Researcher: The target is an Ada DNA repair metal-binding domain-containing protein from Bacillaceae: MSVPSAYWTAIVDNDSAYDDKFFYGVRTTGVFCRPSCKSRVPKKENIRIFKDGRLAQAAKYRPCKRCNPDRQ
The starting nanobody, numbered sequentially along its chain, is: QVQLQESGGGLVQAGGSLRLSCAASGSIDIIRRMGWYRQAPGKEREFVAGITYSGRTEYADSVKGRFTISRDNAKNTVYLQMNSLKPEDTAVYYCAVDIGLGGGGYRYEASAMDYWGQGTQVTVSS

Co-folded model of the target and the binder:
């Protein structure tokens, strides 16, 4: 539940300026995304922040098909 | 399952002001972007102004400094304050929202918007 305010804003606004800063996982779907992802905004309580996509995958989150967060 | 209702249009003299409102209702979580578009007779619909959930705004060059967009997230309502109106501002004004259904377009391209209002007429007489 303690998502940093700036990161929450970036997720809601799908702000690509943050695509090099973090990834987020959605607990209810098991998917991780870039901040710029155009999908529906998840409930804030279901968001987990990752500094690195490899950490998200190690935590068993799979890459979102809409924003391809595993693509370099 | 989102309905958009515009209000506030009408007839006004050049140099005058109008304030448009658009309320979104229905099954809505978070509306990422709300925008105003306009279509004059015989012309293509054009972007006027947009605002994100966090309050970041964008404006068409033709309205910068004269129009102000704002939103009330608690009411899911977007407003357009139109000052210093000119005859070329005469158009039907539409509100539109992006709720993340994946419309495919970029930002404020019309194809990126998921739902549209019916429009409200603004007429600026000289």
């Amino acid at each position: 539940m303690s998502v940093p305010s700036a990161y929450w804003t970036a997720i809601v606004d799908n702000d690509s300026a943050y695509d090099d800063k973090f990834f987020y996982g959605v607990r209810t779907t098991g998917v991780f995304c870039r901040p710029s992802c155009k999908s529906r905004v998840p409930k804030k309580e279901n968001i987990r922040i990752f500094k690195d996509g490899r950490l998200a995958q190690a935590a068993k989150y799979r890459p979102c098909k809409r924003c391809n967060p595993d693509r370099q | 399952q989102v309905q958009l209702q515009e209000s506030g249009g009408g007839l006004v003299q050049a140099g005058g002001s109008l304030r448009l409102s658009c309320a979104a209702s229905g099954s809505i979580d978070i509306i990422r972007r709300m925008g105003w578009y306009r279509q004059a007779p015989g012309k293509e619909r054009e972007f006027v102004a947009g605002i994100t959930y966090s309050g970041r705004t964008e404006y068409a060059d033709s309205v910068k400094g004269r129009f102000t967009i704002s939103r009330d997230n608690a009411k899911n309502t977007v407003y357009l304050q139109m000052n210093s109106l000119k005859p070329e501002d005469t158009a039907v004004y539409y509100c539109a929202v992006d709720i993340g259904l994946g419309g495919g377009g970029y930002r404020y391209e019309a194809s990126a918007m998921d739902y549209w209002g019916q429009g409200t007429q603004v007429t600026v007489s000289s």
How does it sit?

Modeller: All structures and binding effects here are model predictions, so experiments might disagree. In CDR1, I30 packs against target W8 and V41, R32 hydrogen-bonds to the backbone of target I11, V12, C37 and S39, and D29 forms a salt bridge with target R40. CDR2 gathers around target D13, while CDR3 uses its backbone to bond to target K38, R40 and R66.

Researcher: What do the binder mutations R33->G, I99->Y and Y106->W do?

Modeller: The design scores far below the start, which remains the incumbent. Glycine cannot reproduce R33's side-chain bonds to target D13 and N14, but with no reliable pose, the cause is unresolved.

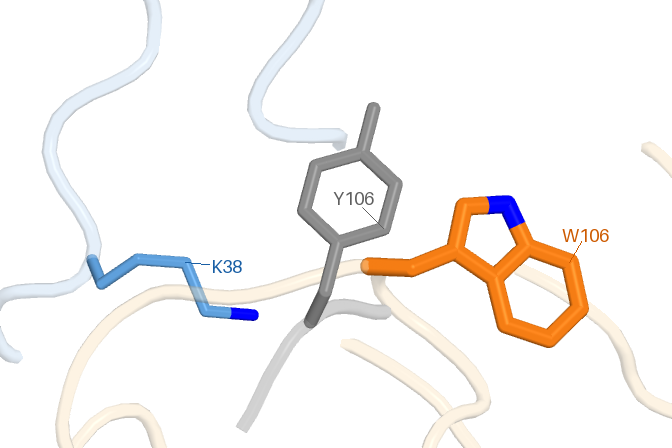
Y106->W near target K38, with the old side chain gray, the new orange and target residues blue. In every panel, a dashed line is a polar contact in that particular model; a bond that most other predictions lack is treated as absent in the text.

Researcher: And T52->R in CDR2?

Modeller: It is predicted to be beneficial and becomes the incumbent. Like threonine, arginine packs against target D13, but it hydrogen-bonds to that residue's backbone. Binder I30 and R32 also gain packing on target V12, although some backbone bonds elsewhere disappear. A positive charge plausibly suits this acidic patch.

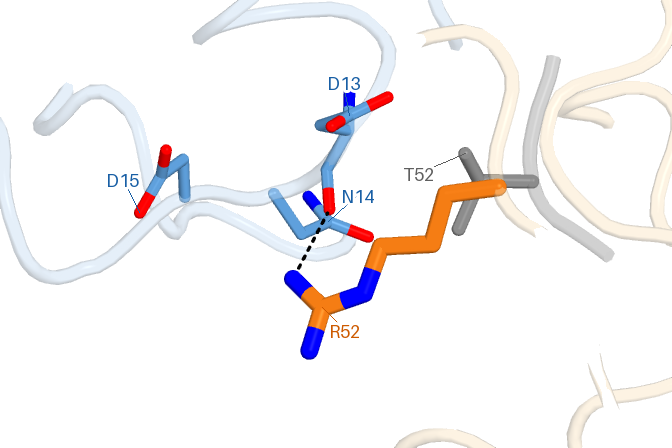
T52->R with target D13, N14 and D15.

Researcher: What about G105->A with Y106->W in CDR3?

Modeller: This design is inferior by the score and is dropped. Tryptophan keeps tyrosine's packing on target K38 and adds N14, while alanine only grazes K38. The CDR3 backbone loses bonds to target V41 and R66, perhaps outweighing the extra packing.

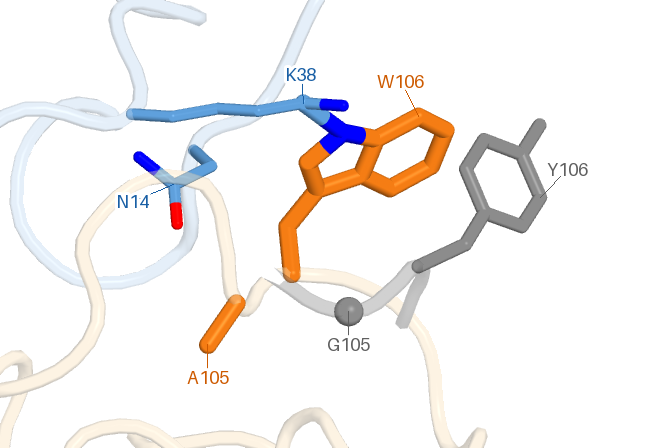
Y106->W and G105->A near target N14 and K38, with the old binder laid onto the new pose.

Researcher: How do L101->I, G103->Y and R107->Y fare?

Modeller: Together they are predicted to be neutral, so the incumbent stays. Y103 engages target R66 and Y107 engages target N14, where their predecessors offered little. However, I101 makes no lasting contact and binder G102 loses its bond to R66, so gains and losses may cancel.

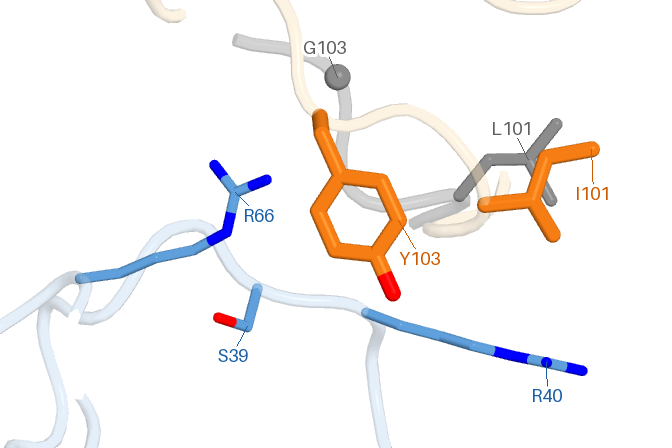
G103->Y and L101->I near target S39, R40 and R66.

Researcher: What happens with R33->I in CDR1?

Modeller: It is predicted to bind worse and is discarded. Arginine hydrogen-bonds to target N14, which isoleucine's hydrocarbon side chain cannot do, and binder R32 loses its N14 bond too. That suggests this position needs a long hydrogen-bond donor.

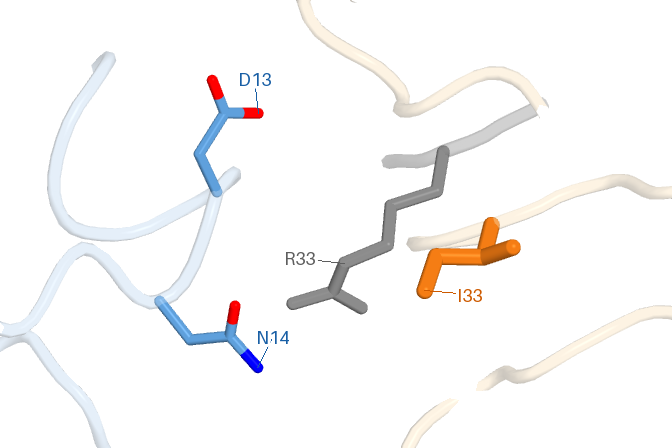
R33->I near target D13 and N14.

Researcher: Suppose we combine I30->F, Y53->D and G104->M?

Modeller: That scores far below the incumbent, with no trustworthy pose. Binder I30 and Y53 normally share target V12. Phenylalanine might crowd that patch, and aspartate puts negative charge near target D13, but neither explanation is tested separately.

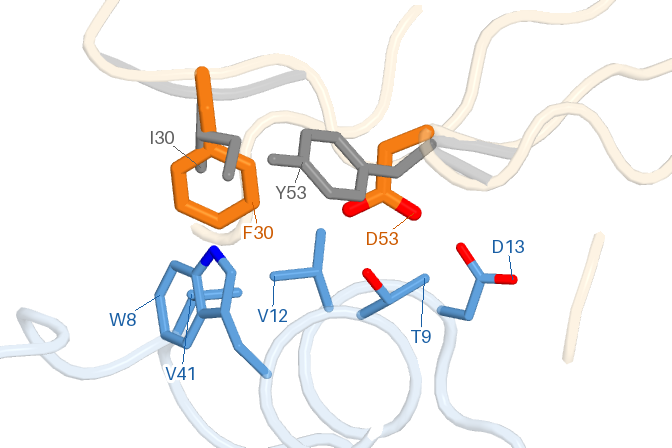
I30->F and Y53->D near target W8, V12 and D13, with the variant laid onto the earlier pose.

Researcher: And R52->W, Y53->R and S54->Q?

Modeller: They are predicted to be strongly deleterious and are not kept. The original residues all hydrogen-bond to target D13, and Y53 packs against target T9 and V12. Replacing them together probably dismantles that fit, though the pose is too uncertain to tell.

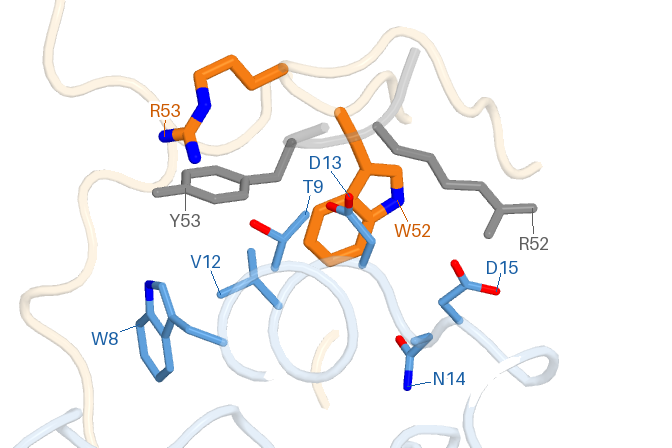
Y53->R and R52->W near target V12, D13 and N14.

Researcher: What comes of I30->V with R107->Y?

Modeller: The pair is superior by the score and is carried forward. The smaller valine keeps target V12 and V41 but gives up W8. Tyrosine brushes target N14, where arginine had no stable contact, and binder R33 regains its bond to target D13's backbone. These modest shifts don't clearly explain the gain.

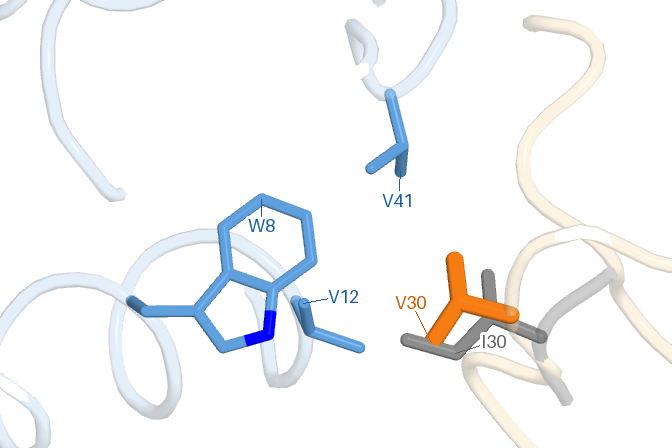
I30->V with target W8, V12 and V41.

Researcher: How about D29->Q, G105->K and Y106->G?

Modeller: This design is predicted to bind better and becomes the incumbent. D29 only skims target K43, whereas glutamine packs against target W8 and its amide bonds to the backbone of P42 and K44. G106 trades tyrosine's packing on target K38 for a backbone hydrogen bond, and K105 finds no steady partner. Binder R56 loses its salt bridge to target D15. The new bonds may drive the gain, but no mutation is isolated.

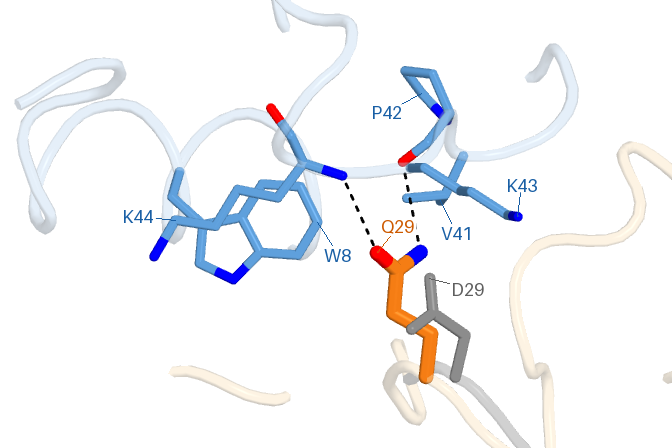
D29->Q with target W8, P42, K43 and K44.

Researcher: What of V30->L, R32->V and G106->P?

Modeller: They score far below the incumbent. Leucine preserves packing on target W8 and V12, but V32 loses arginine's bonds to the backbone of target I11, V12 and S39. Proline, a rigid residue lacking a backbone NH, loses the bond to target K38. These losses probably compound.

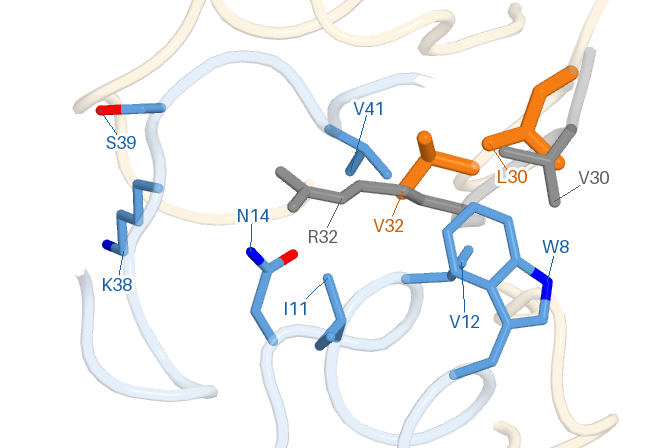
R32->V and V30->L near target W8, I11, V12 and S39.

Researcher: And R32->K with K105->G?

Modeller: The design is inferior by the score and is set aside. G105 hardly reaches target K38. K32 retains the charge, packs on target V12 and V41 and bonds to N14, yet loses arginine's bonds to the target backbone. Arginine's branched tip can bridge several carbonyls, which may matter more than charge.

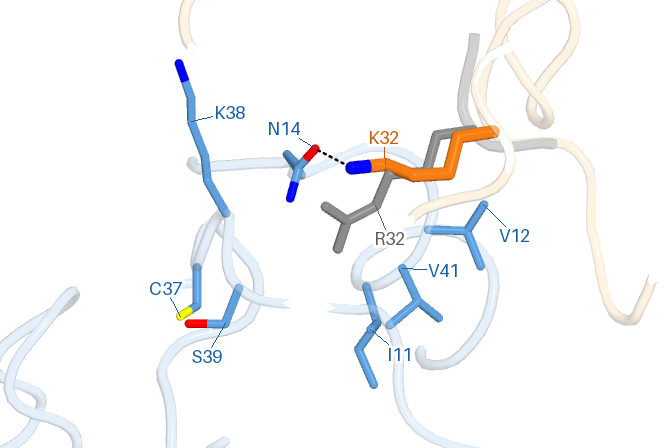
R32->K near target I11, V12, N14, S39 and V41.

Researcher: What does G100->R do?

Modeller: It is predicted to be deleterious, so glycine stays. G100 forms a backbone-to-backbone bond with target V41, while arginine holds no lasting contact. Binder L101 gains packing, but binder R33 loses its bonds. Glycine's small size or flexibility may permit the close approach.

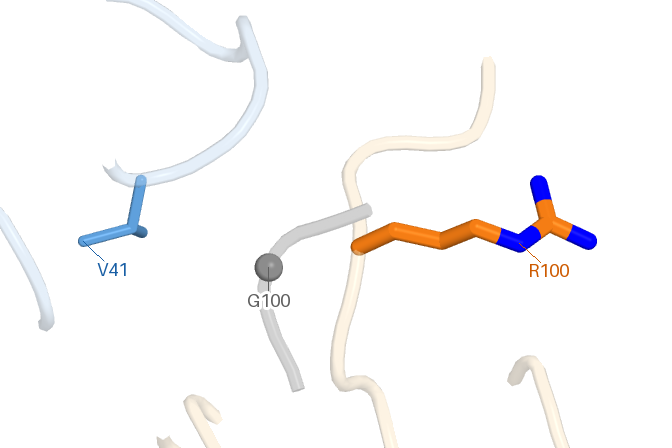
G100->R near target V41.

Researcher: How does V30->Y with G106->A turn out?

Modeller: It is predicted to bind far worse than the incumbent. Tyrosine adds packing and a hydrogen bond at target V41, but neighbouring binder Q29 loses its bonds to target P42 and K44, possibly through crowding. Alanine also gives up glycine's bond to target K38.

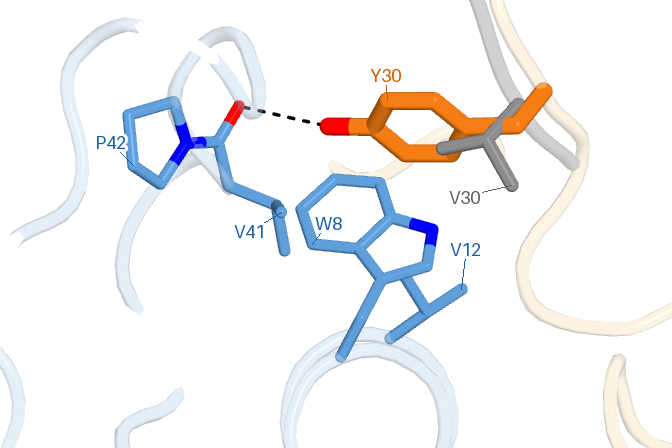
V30->Y with target W8, V12, V41 and P42.

Researcher: And L101->I with G104->R?

Modeller: This scores below the incumbent. Position 101 still just grazes target R40. R104 exchanges glycine's bond to target R66 for contacts with N14 and K38, placing like charges together. Binder R32 also loses its bonds to target I11 and V12. Repulsion and displacement could both contribute.

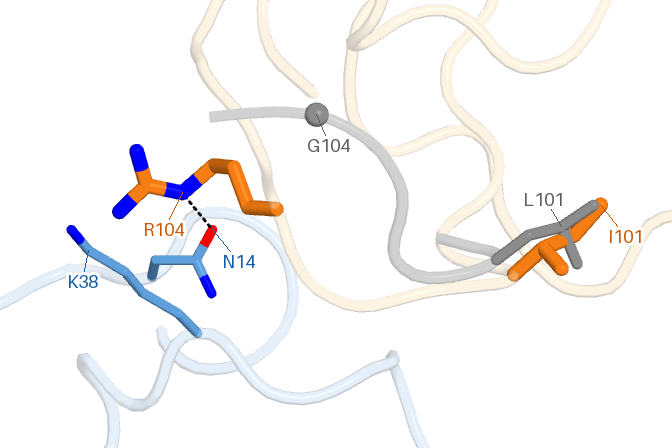
G104->R and L101->I near target N14 and K38, with the old binder laid onto the new pose.

Researcher: What about R32->V alone?

Modeller: It is predicted to bind worse, so arginine stays. Valine keeps only the packing on target V12, with none of the hydrogen bonds, which points to arginine's reach and polar tip. The drop is smaller than with V30->L and G106->P included, so those apparently add a cost.

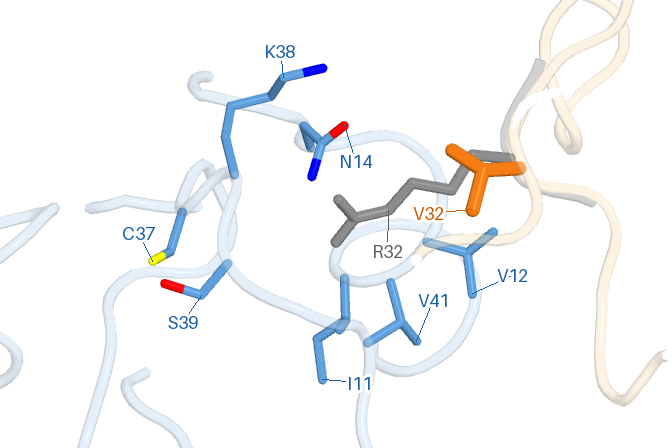
R32->V near target I11, V12, S39 and V41.

Researcher: And L101->A with Y107->P?

Modeller: The pair is inferior by the score and is dropped. Alanine, like leucine, scarcely meets target R40. Proline loses tyrosine's bond to target N14's backbone and most of its contact with K38. Binder R32 loses contacts too, suggesting the disturbance spreads beyond CDR3.

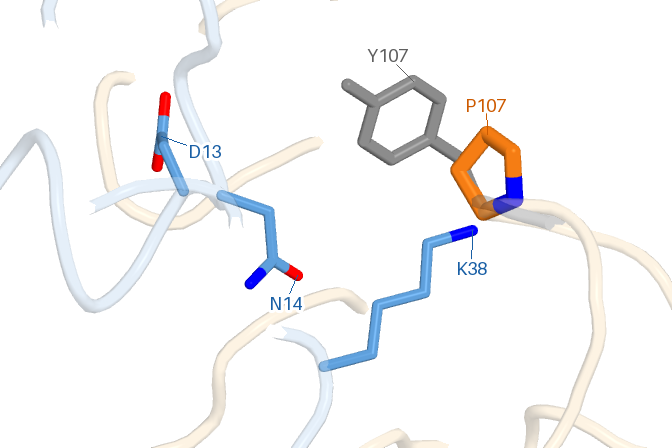
Y107->P near target D13, N14 and K38.

Researcher: Which design is best overall?

Modeller: The one carrying D29->Q, I30->V, T52->R, G105->K, Y106->G and R107->Y. It scores far above the start, with a confidently predicted interface: QVQLQESGGGLVQAGGSLRLSCAASGSIQVIRRMGWYRQAPGKEREFVAGIRYSGRTEYADSVKGRFTISRDNAKNTVYLQMNSLKPEDTAVYYCAVDIGLGGGKGYYEASAMDYWGQGTQVTVSS

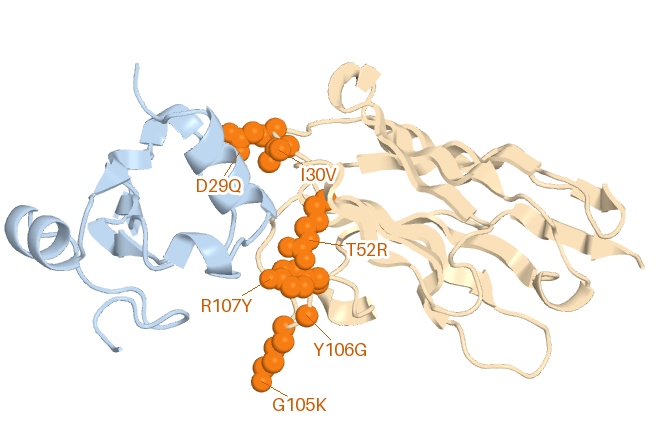
The final complex, with the target pale blue, the binder pale orange and the changed side chains as orange spheres.

Researcher: What does this target want from a binder?

Modeller: The predictions favor hydrogen bonds to its exposed backbone around a compact hydrophobic contact. On the binder, that means arginine at 32 to bridge target I11, V12 and S39, arginine at 33 for target D13 and N14, and R52, Y53 and S54 around D13. Glycine at 100 lets the backbone meet target V41.

On evidence from combined mutations, they also favor glutamine at 29 for target P42 and K44, valine at 30 against target W8 and V12, glycines at 102, 104 and 106 for target R66 and K38, and tyrosine at 107 beside target N14.

They disfavor swapping binder R32 or R33 for short hydrophobic residues and enlarging G100. More tentatively, avoid aromatics at 30, proline at 106 or 107, and arginine at 104 beside target K38. Added contacts tend not to help when existing hydrogen bonds are lost in exchange.